Nanobody edits against an acylphosphatase

The target is an acylphosphatase from unclassified Candidatus Omnitrophota.

Target sequence: MISRIHLFYSGYVQGVGFRFTAERIALSLGLKGWVKNLRDGRVEVVAEGEKGLLEDFMQQIQKSFLGRYIRDVEVAWEEATGEFESFEIGF

Starting nanobody, numbered sequentially along the chain: QVQLQESGGGLVQPGGSLRLSCAASGDISRFLVTGWYRQSPGKQRELVATIDFDGDINHVYSVKGRFTISRENAKNAWYLQMNSLKPEDTGVYYCHAVSWSGEESWGQGTQVTVSS

Co-folded model of the target and the binder:
Amino acid sequence: MISRIHLFYSGYVQGVGFRFTAERIALSLGLKGWVKNLRDGRVEVVAEGEKGLLEDFMQQIQKSFLGRYIRDVEVAWEEATGEFESFEIGF
Amino acid sequence: QVQLQESGGGLVQPGGSLRLSCAASGDISRFLVTGWYRQSPGKQRELVATIDFDGDINHVYSVKGRFTISRENAKNAWYLQMNSLKPEDTGVYYCHAVSWSGEESWGQGTQVTVSS
């Protein structure tokens, strides 16, 4: 059973290596989806995989060097589509 | 381990300028993000500015428009140009880098003092 999570990270989250770190962690957990910078300064993530691994992803982001840059995260669980074949940095 | 060394600190009058340099002992292409922090006496070290591998820059609001970060891969160095300096900019400035695996490196710090 795969799940889908939709994340919005706020804070000093752009220009700090967020997207590349998120990609590294997602790939290490076998998650699929994408991460991108938003024009409003947030970082958006969509990821699909096993629910426990999606929870691990969020924890690993928070426990990494990125954690001190994150002021807030919006978390939404959504219906998985299975549309992704990899985890990519979007533009 | 790559060593980081700051230079360019000193005493300057308000409204003046300084240019800080961080020299790395090795190839800085290993760093995902490079930047500067500062620390006033009795306070925690705070972020000043970053520049990542793609050239994306972030500054804290208090220095935006006055400080410029740049990175020169060929010289294994990055810089902080500080203009319109204010007494509240006084502190120890540290260069900082994060590798692609998330490992952090810090310089030893250079003193910047802005006073009349």

All structures here, and the effect of every edit, come from computational prediction rather than measurement.

Swap in glycine in place of Val98, in CDR3, and the nanobody ends up a weaker predicted binder. The valine rests against Phe65 on a target helix, while glycine has no side chain and keeps no steady contact. Losing that hydrophobic contact probably costs more than the binder gains when its Leu47 meets target Tyr12. The starting design remains the incumbent.

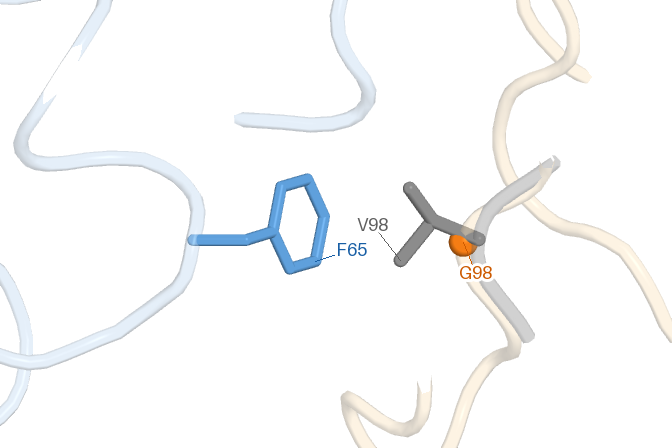
Glycine in place of Val98 near target Phe65, with the old side chain in gray, the new residue in orange and the target in blue. Only one of the repeated predictions is pictured each time, with dashes for its possible hydrogen bonds; the discussion ignores those that don't recur across predictions.

Arginine in place of Asp56, in CDR2, versus the incumbent: far weaker predicted binding. The aspartate forms a salt bridge with target Arg19, and with arginine the nanobody cannot be placed reliably on the target. The likely cause is that an attraction has been exchanged for repulsion between positive charges. The edit is dropped.

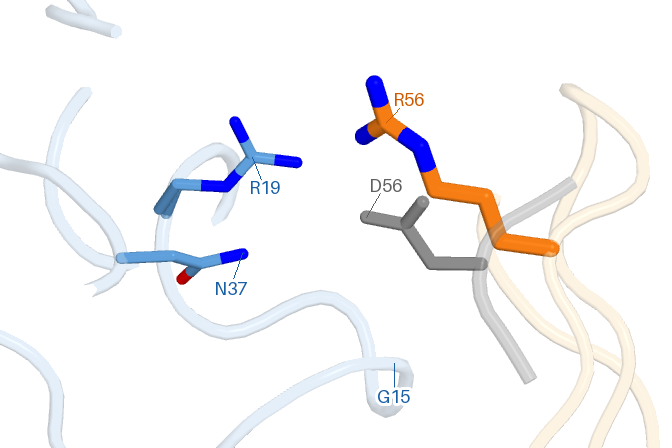
Arginine in place of Asp56, with target Gly15, Arg19 and Asn37.

With leucine in place of Gly102, in CDR3, the complex is predicted to be more stable. The glycine only grazes target Arg24 and Phe65, whereas leucine lies against Thr21 and Ile25, plausibly covering nonpolar helix surface that glycine cannot reach. Elsewhere, binder Leu32 picks up target Phe65, and binder Asp52 gains a salt bridge to Arg19 and contact with Phe20. This variant becomes the incumbent.

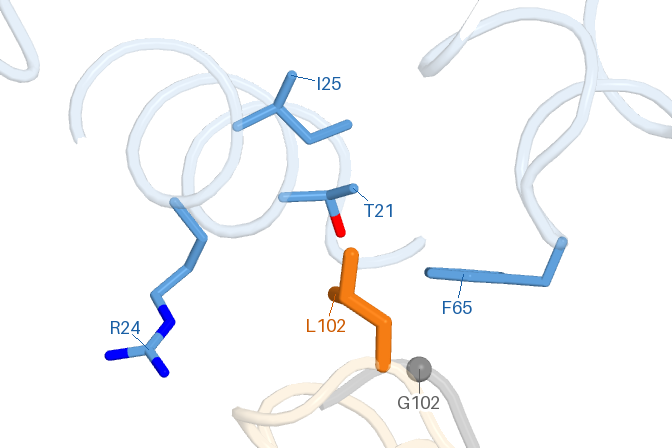
Leucine in place of Gly102, with target Thr21, Arg24, Ile25 and Phe65.

When valine is introduced in place of Ser101, in CDR3, predicted binding declines. Neither residue holds a steady contact with the target, so the effect is presumably indirect, perhaps through the shape of the loop. Binder Leu102 gains target Arg24, but binder Asp52 lets go of Arg19 and Phe20, and binder Asn58 of Gly15. Serine stays.

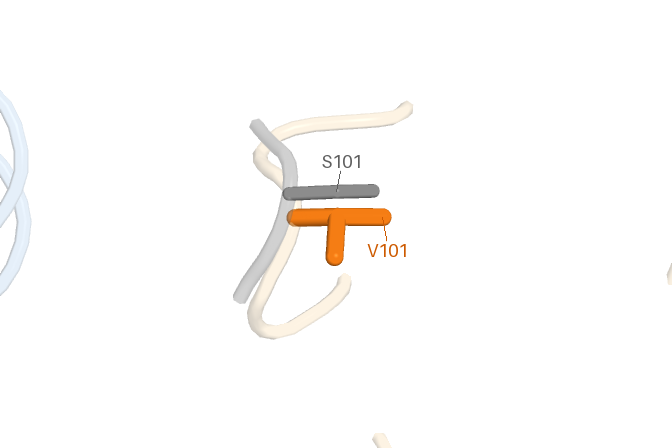
Valine in place of Ser101, with no target residue close enough to draw.

Tyrosine in place of Val98 and aspartate in place of Glu104, both in CDR3, are predicted to make the nanobody bind far worse. Both original residues lean on target Phe65, and Glu104 also forms a salt bridge with target Arg68. The variant has no dependable bound arrangement. Tyrosine may be too bulky or aspartate too short, but the edits cannot be judged separately, and neither is kept.

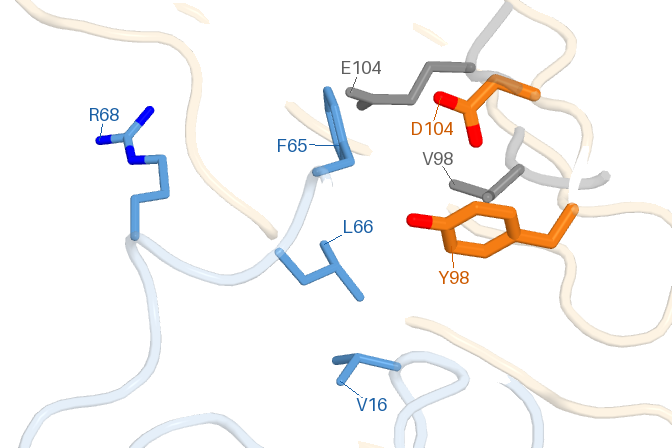
Tyrosine in place of Val98 and aspartate in place of Glu104, with target Val16, Phe65, Leu66 and Arg68.

After tyrosine is put in place of Leu32, in CDR1, the computed affinity is far lower. Leucine nestles among target Gly17, Phe20 and Phe65, and with tyrosine the binder's position becomes uncertain. A rigid ring with a polar tip may not fit a space that suits a smaller aliphatic side chain. Leucine stays.

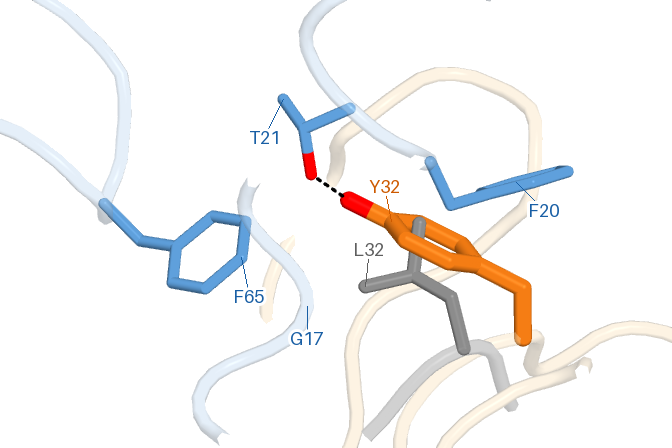
Tyrosine in place of Leu32, with target Gly17, Phe20, Thr21 and Phe65.

Swap in alanine in place of Asp54, in CDR2, and the result is a weaker predicted binder. Alanine retains the contact with target Phe20 but cannot make the aspartate's salt bridge to Arg19. Binder Leu32 also comes away from target Phe20 and Phe65, so the cost may reflect both the missing charge and looser packing nearby. The incumbent stands.

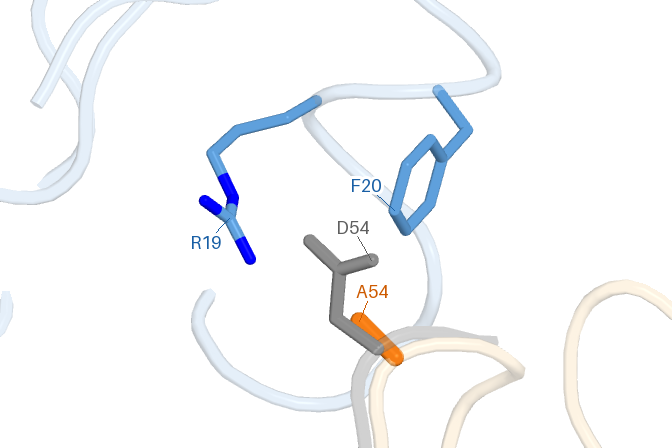
Alanine in place of Asp54, with target Arg19 and Phe20.

Lysine in place of Leu32 with glutamate in place of Asp54, versus the incumbent: far weaker in the prediction. Leu32 sits against target Gly17, Phe20 and Phe65, and Asp54 against Arg19 and Phe20, but the variant's placement is too doubtful to assign new contacts. Burying lysine's charge among aromatic rings is a plausible problem, though the longer acid at position 54 could contribute. Both edits are dropped.

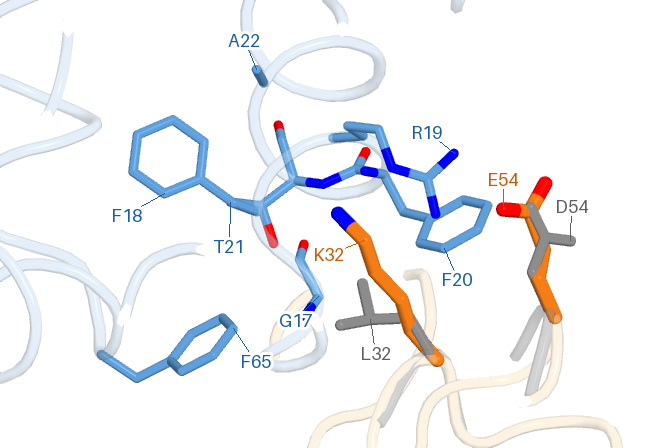
Lysine in place of Leu32 and glutamate in place of Asp54, laid onto the earlier design's pose near target Gly17, Arg19, Phe20 and Phe65.

With glutamate in place of Asp52 and threonine in place of Ile57, both in CDR2, the modelled complex is more stable. Glutamate preserves the aspartate's contacts with target Gly15 and Phe20 and its salt bridge to Arg19, and also reaches Gly17, hydrogen bonding to its backbone. Thr57 just brushes target Gly15, where isoleucine makes no lasting contact. Binder Val33 gains target Gly17, while binder Leu32 loses Phe65 and binder Phe53 loses Phe20. Glutamate's extra reach is a plausible explanation, though this variant does not separate the edits. Both pass into the new incumbent.

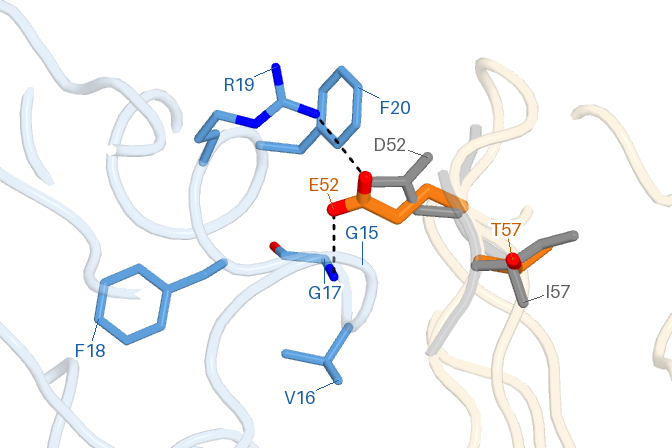
Glutamate in place of Asp52 and threonine in place of Ile57, with target Gly15 through Phe20.

When asparagine in place of Glu52 and tyrosine in place of Glu104 are introduced into the incumbent, predicted binding declines sharply. The glutamates form salt bridges with target Arg19 and Arg68 respectively, and no trustworthy complex emerges for the variant. Removing negative charge opposite both arginines probably matters, but each edit's share is unknown. Neither is kept.

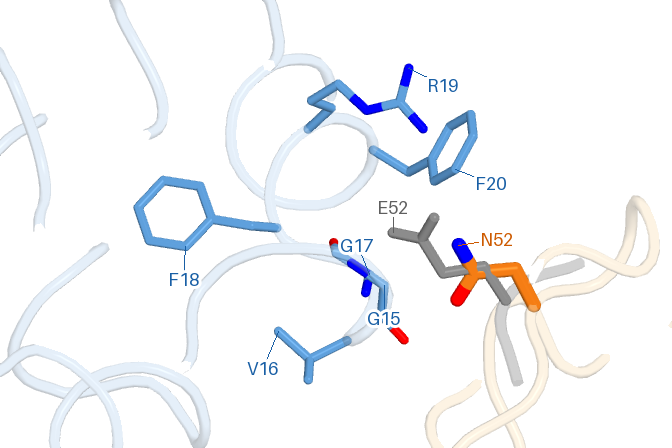
Asparagine in place of Glu52, with target Gly15 through Phe20.

Aspartate in place of Thr50, in CDR2, and methionine in place of Val98 make the nanobody bind far worse in the prediction. Thr50 hydrogen bonds to the backbone of target Gly15, and Val98 touches target Phe65. The variant finds no convincing position on the target. A charge beside the target loop or a longer chain beside Phe65 could be responsible, and both edits are discarded.

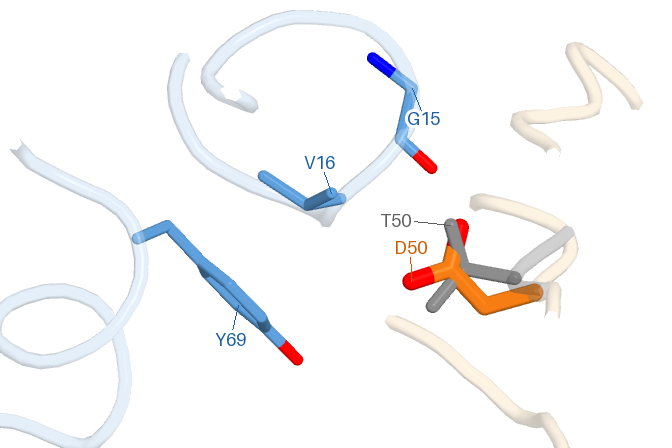
Aspartate in place of Thr50, laid onto the earlier design's pose, with target Gly15, Val16 and Tyr69.

After aspartate is put in place of Ser99, in CDR3, the expected affinity is about the same. Neither side chain engages the target consistently, which probably explains why the added charge is tolerated. Binder Phe53 regains target Phe20 without evident benefit, and the incumbent keeps its serine.

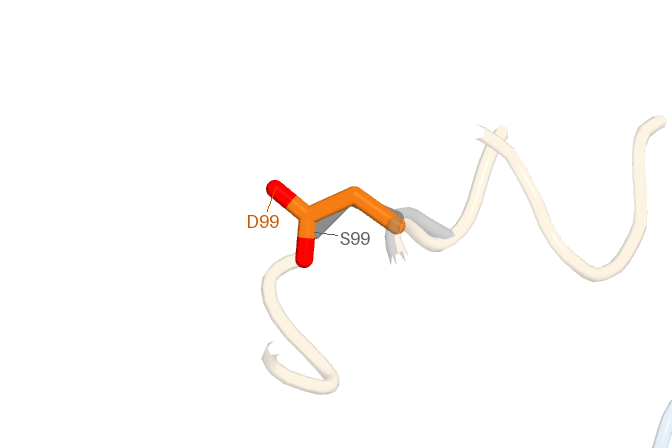
Aspartate in place of Ser99, with no target residue near enough to show.

Swap in aspartate in place of Thr50 on its own and the nanobody ends up a far weaker predicted binder. Aspartate touches target Val16 but loses the threonine's hydrogen bond to the Gly15 backbone. Binder Leu32 also loses target Phe20, binder Val33 loses Gly17 and binder Asp54 loses its salt bridge to Arg19, although binder Phe53 gains Phe20. A carboxylate cannot donate a hydrogen bond as a hydroxyl can and is costly to bury, which may explain the result. This edit could by itself account for the outcome of its earlier pairing with methionine, and it is dropped.

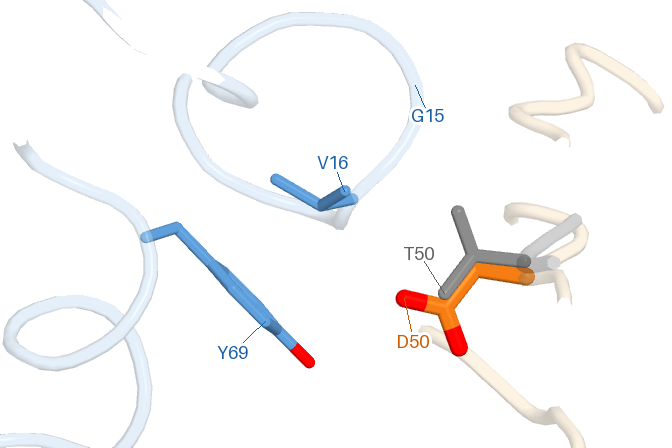
Aspartate in place of Thr50, with target Gly15, Val16 and Tyr69.

Tyrosine in place of Glu52 with glutamate in place of Trp100, in CDR3, versus the incumbent: far weaker computed binding. Glu52 engages target Gly15, Gly17, Arg19 and Phe20, while Trp100 lies against target Phe20 and Arg24 and hydrogen bonds to Arg24 through its own backbone. The variant cannot be positioned with any certainty. It gives up both a salt bridge and a broad aromatic surface, and either loss might be decisive. The incumbent is unchanged.

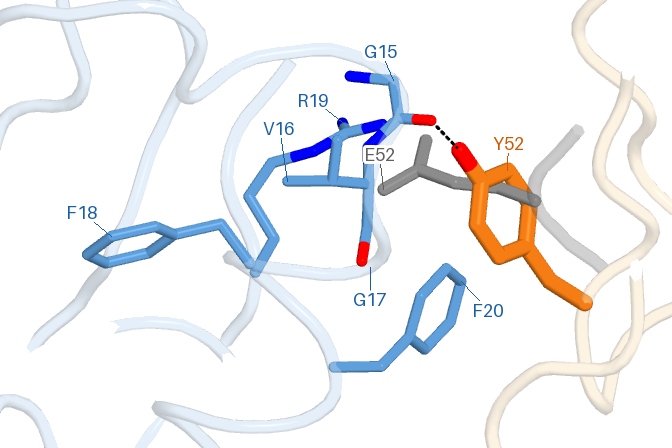
Tyrosine in place of Glu52, with target Gly15 through Phe20.

With tyrosine in place of Asp54 and phenylalanine in place of His96, in CDR3, the complex is predicted to be far less stable. Tyrosine keeps target Phe20 and reaches Phe91, but forfeits the salt bridge to Arg19. Phenylalanine loses the histidine's hydrogen bond to target Arg68 and only skims Tyr69. Binder Glu52 gains a hydrogen bond to the backbone of target Val16, and binder Val33 loses Gly17. The new rings apparently do not repay the lost polar interactions, though neither edit is isolated. Both are dropped.

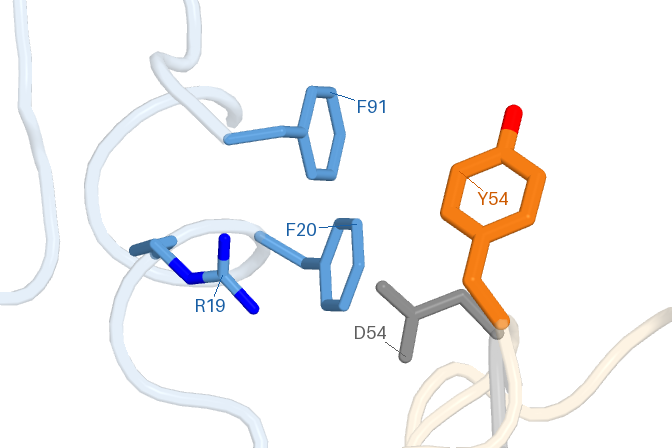
Tyrosine in place of Asp54, with target Arg19, Phe20 and Phe91.

When leucine is introduced in place of Asn58, in CDR2, predicted binding improves. Asparagine hydrogen bonds to the backbone of target Gln14 and touches Gly15 and Val16. Leucine gives up the hydrogen bond, keeps the other contacts and adds target Tyr12, suggesting that this part of the loop prefers a nonpolar partner. Binder Glu52 also gains a hydrogen bond to the Val16 backbone, while binder Val33 loses target Gly17 and binder Asp54 loses its salt bridge to Arg19. This variant becomes the incumbent.

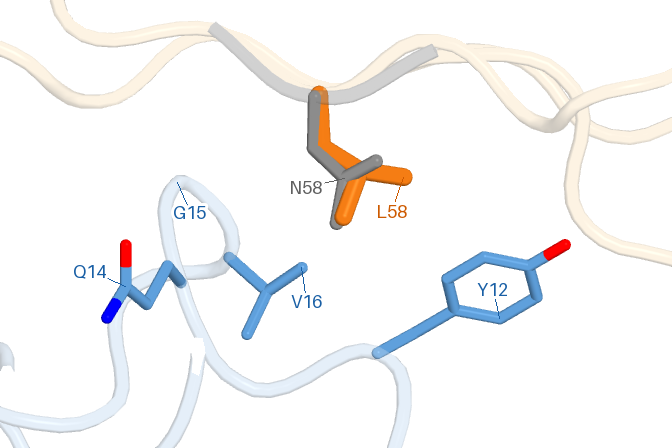
Leucine in place of Asn58, with target Tyr12, Gln14, Gly15 and Val16.

Phenylalanine in place of Val98 and leucine in place of Ser101 are expected to make the nanobody bind far worse. Their own contacts do not explain it: position 98 still meets target Phe65, and position 101 still only grazes Arg24. Elsewhere, binder Val33, Asp54 and Leu58 come away from target Phe65, Phe20 and Gly15 respectively, so added bulk at either site may shift the whole binder. Neither edit is kept.

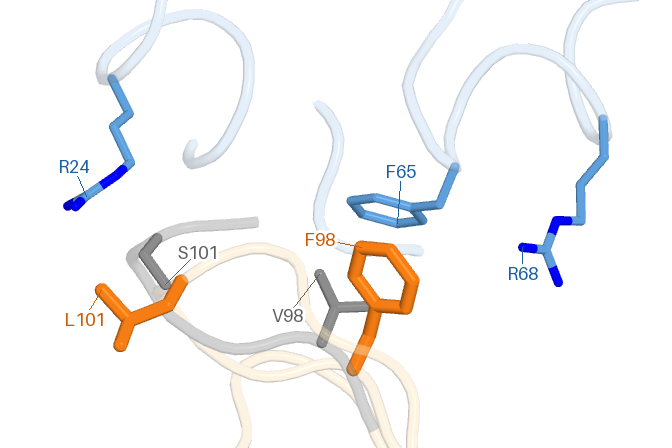
Phenylalanine in place of Val98 and leucine in place of Ser101, with target Arg24, Phe65 and Arg68.

After histidine is put in place of Leu102, the predicted affinity is far lower. Histidine keeps target Thr21 but trades Ile25 for Phe65, and its polar ring is probably a poorer match for this helix surface. Binder Tyr37 loses its packing with target Tyr69, as does binder Leu58 with Gly15 and Val16. Gains elsewhere, including a restored salt bridge from binder Asp54 to Arg19, do not compensate. Leucine stays.

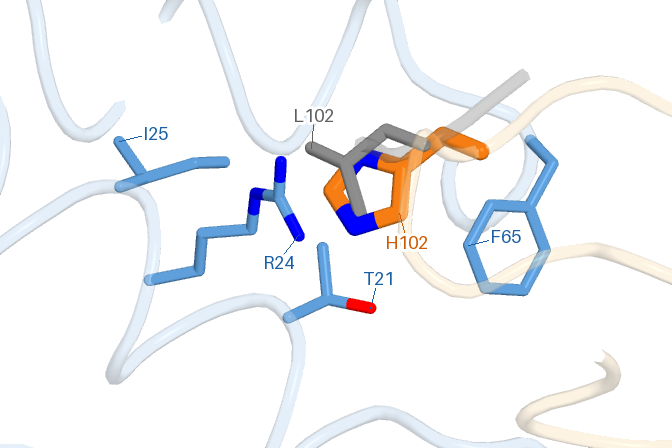
Histidine in place of Leu102, with target Thr21, Arg24, Ile25 and Phe65.

Swap in aspartate in place of Glu52, restoring the starting residue, and the nanobody ends up a far weaker predicted binder. The shorter side chain retains only target Gly15, losing the backbone hydrogen bonds to Val16 and Gly17, the salt bridge to Arg19 and the contact with Phe20. Since the charge is unchanged, reach appears to be what matters. This isolates glutamate's value in the incumbent and suggests that it also drove the earlier gain made alongside Thr57. Glutamate stays.

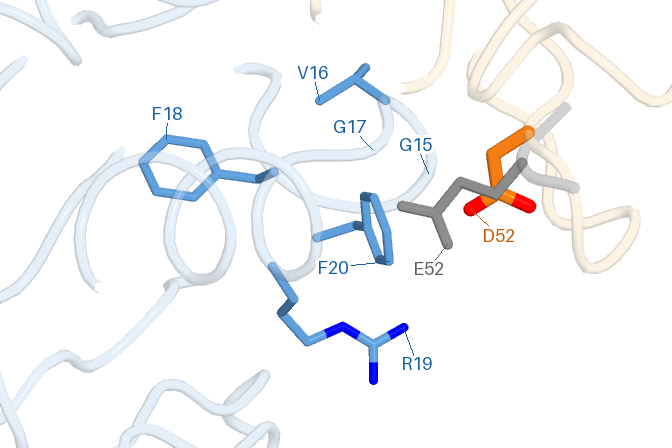
Aspartate in place of Glu52, with target Gly15 through Phe20.

The best design overall has glutamate in place of Asp52, threonine in place of Ile57, leucine in place of Asn58 and leucine in place of Gly102. It is predicted to bind far better than the starting nanobody, and its interface is modelled with confidence.

Final sequence: QVQLQESGGGLVQPGGSLRLSCAASGDISRFLVTGWYRQSPGKQRELVATIEFDGDTLHVYSVKGRFTISRENAKNAWYLQMNSLKPEDTGVYYCHAVSWSLEESWGQGTQVTVSS

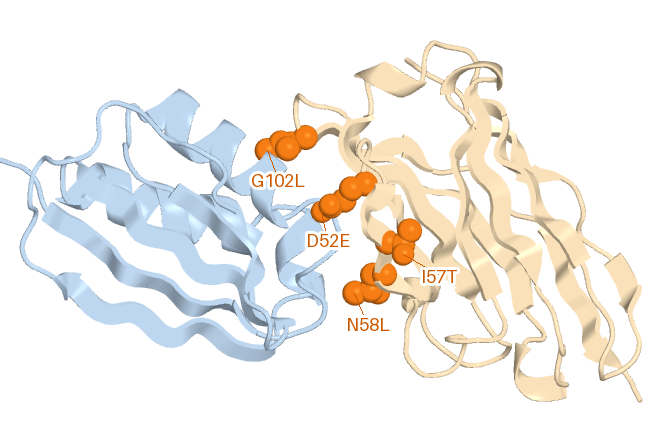
The whole final complex, with the target in pale blue, the binder in pale orange and side chains that differ from the start as orange spheres.

Against this target, the predictions favor acidic and polar side chains facing the arginines and the loop backbone. Binder position 52 does best with glutamate, long enough to reach both target Arg19 and the backbone of Val16 and Gly17. Beside it, binder Asp56 pairs with Arg19, and the neutral Thr50 hydrogen bonds to target Gly15. Aspartate is preferred to alanine at position 54, although its salt bridge is absent from the final model. Target Arg68 is held by binder Tyr37, His96 and Glu104, none of which is tested alone.

Around these polar contacts, the predictions favor moderately sized aliphatic side chains: binder Leu58 against target Tyr12, Gly15 and Val16, Leu102 against target Thr21 and Ile25, Val98 against target Phe65, and Leu32 against target Gly17. Binder Trp100 adds an aromatic surface over target Phe20 and Arg24. The predictions argue against a positive charge at position 56, an acid at 50, a shorter acid at 52, tyrosine at 32, valine at 101, histidine at 102 and glycine at 98. Larger residues at 98 also fare poorly, but always in the company of another edit, so that warning is less certain.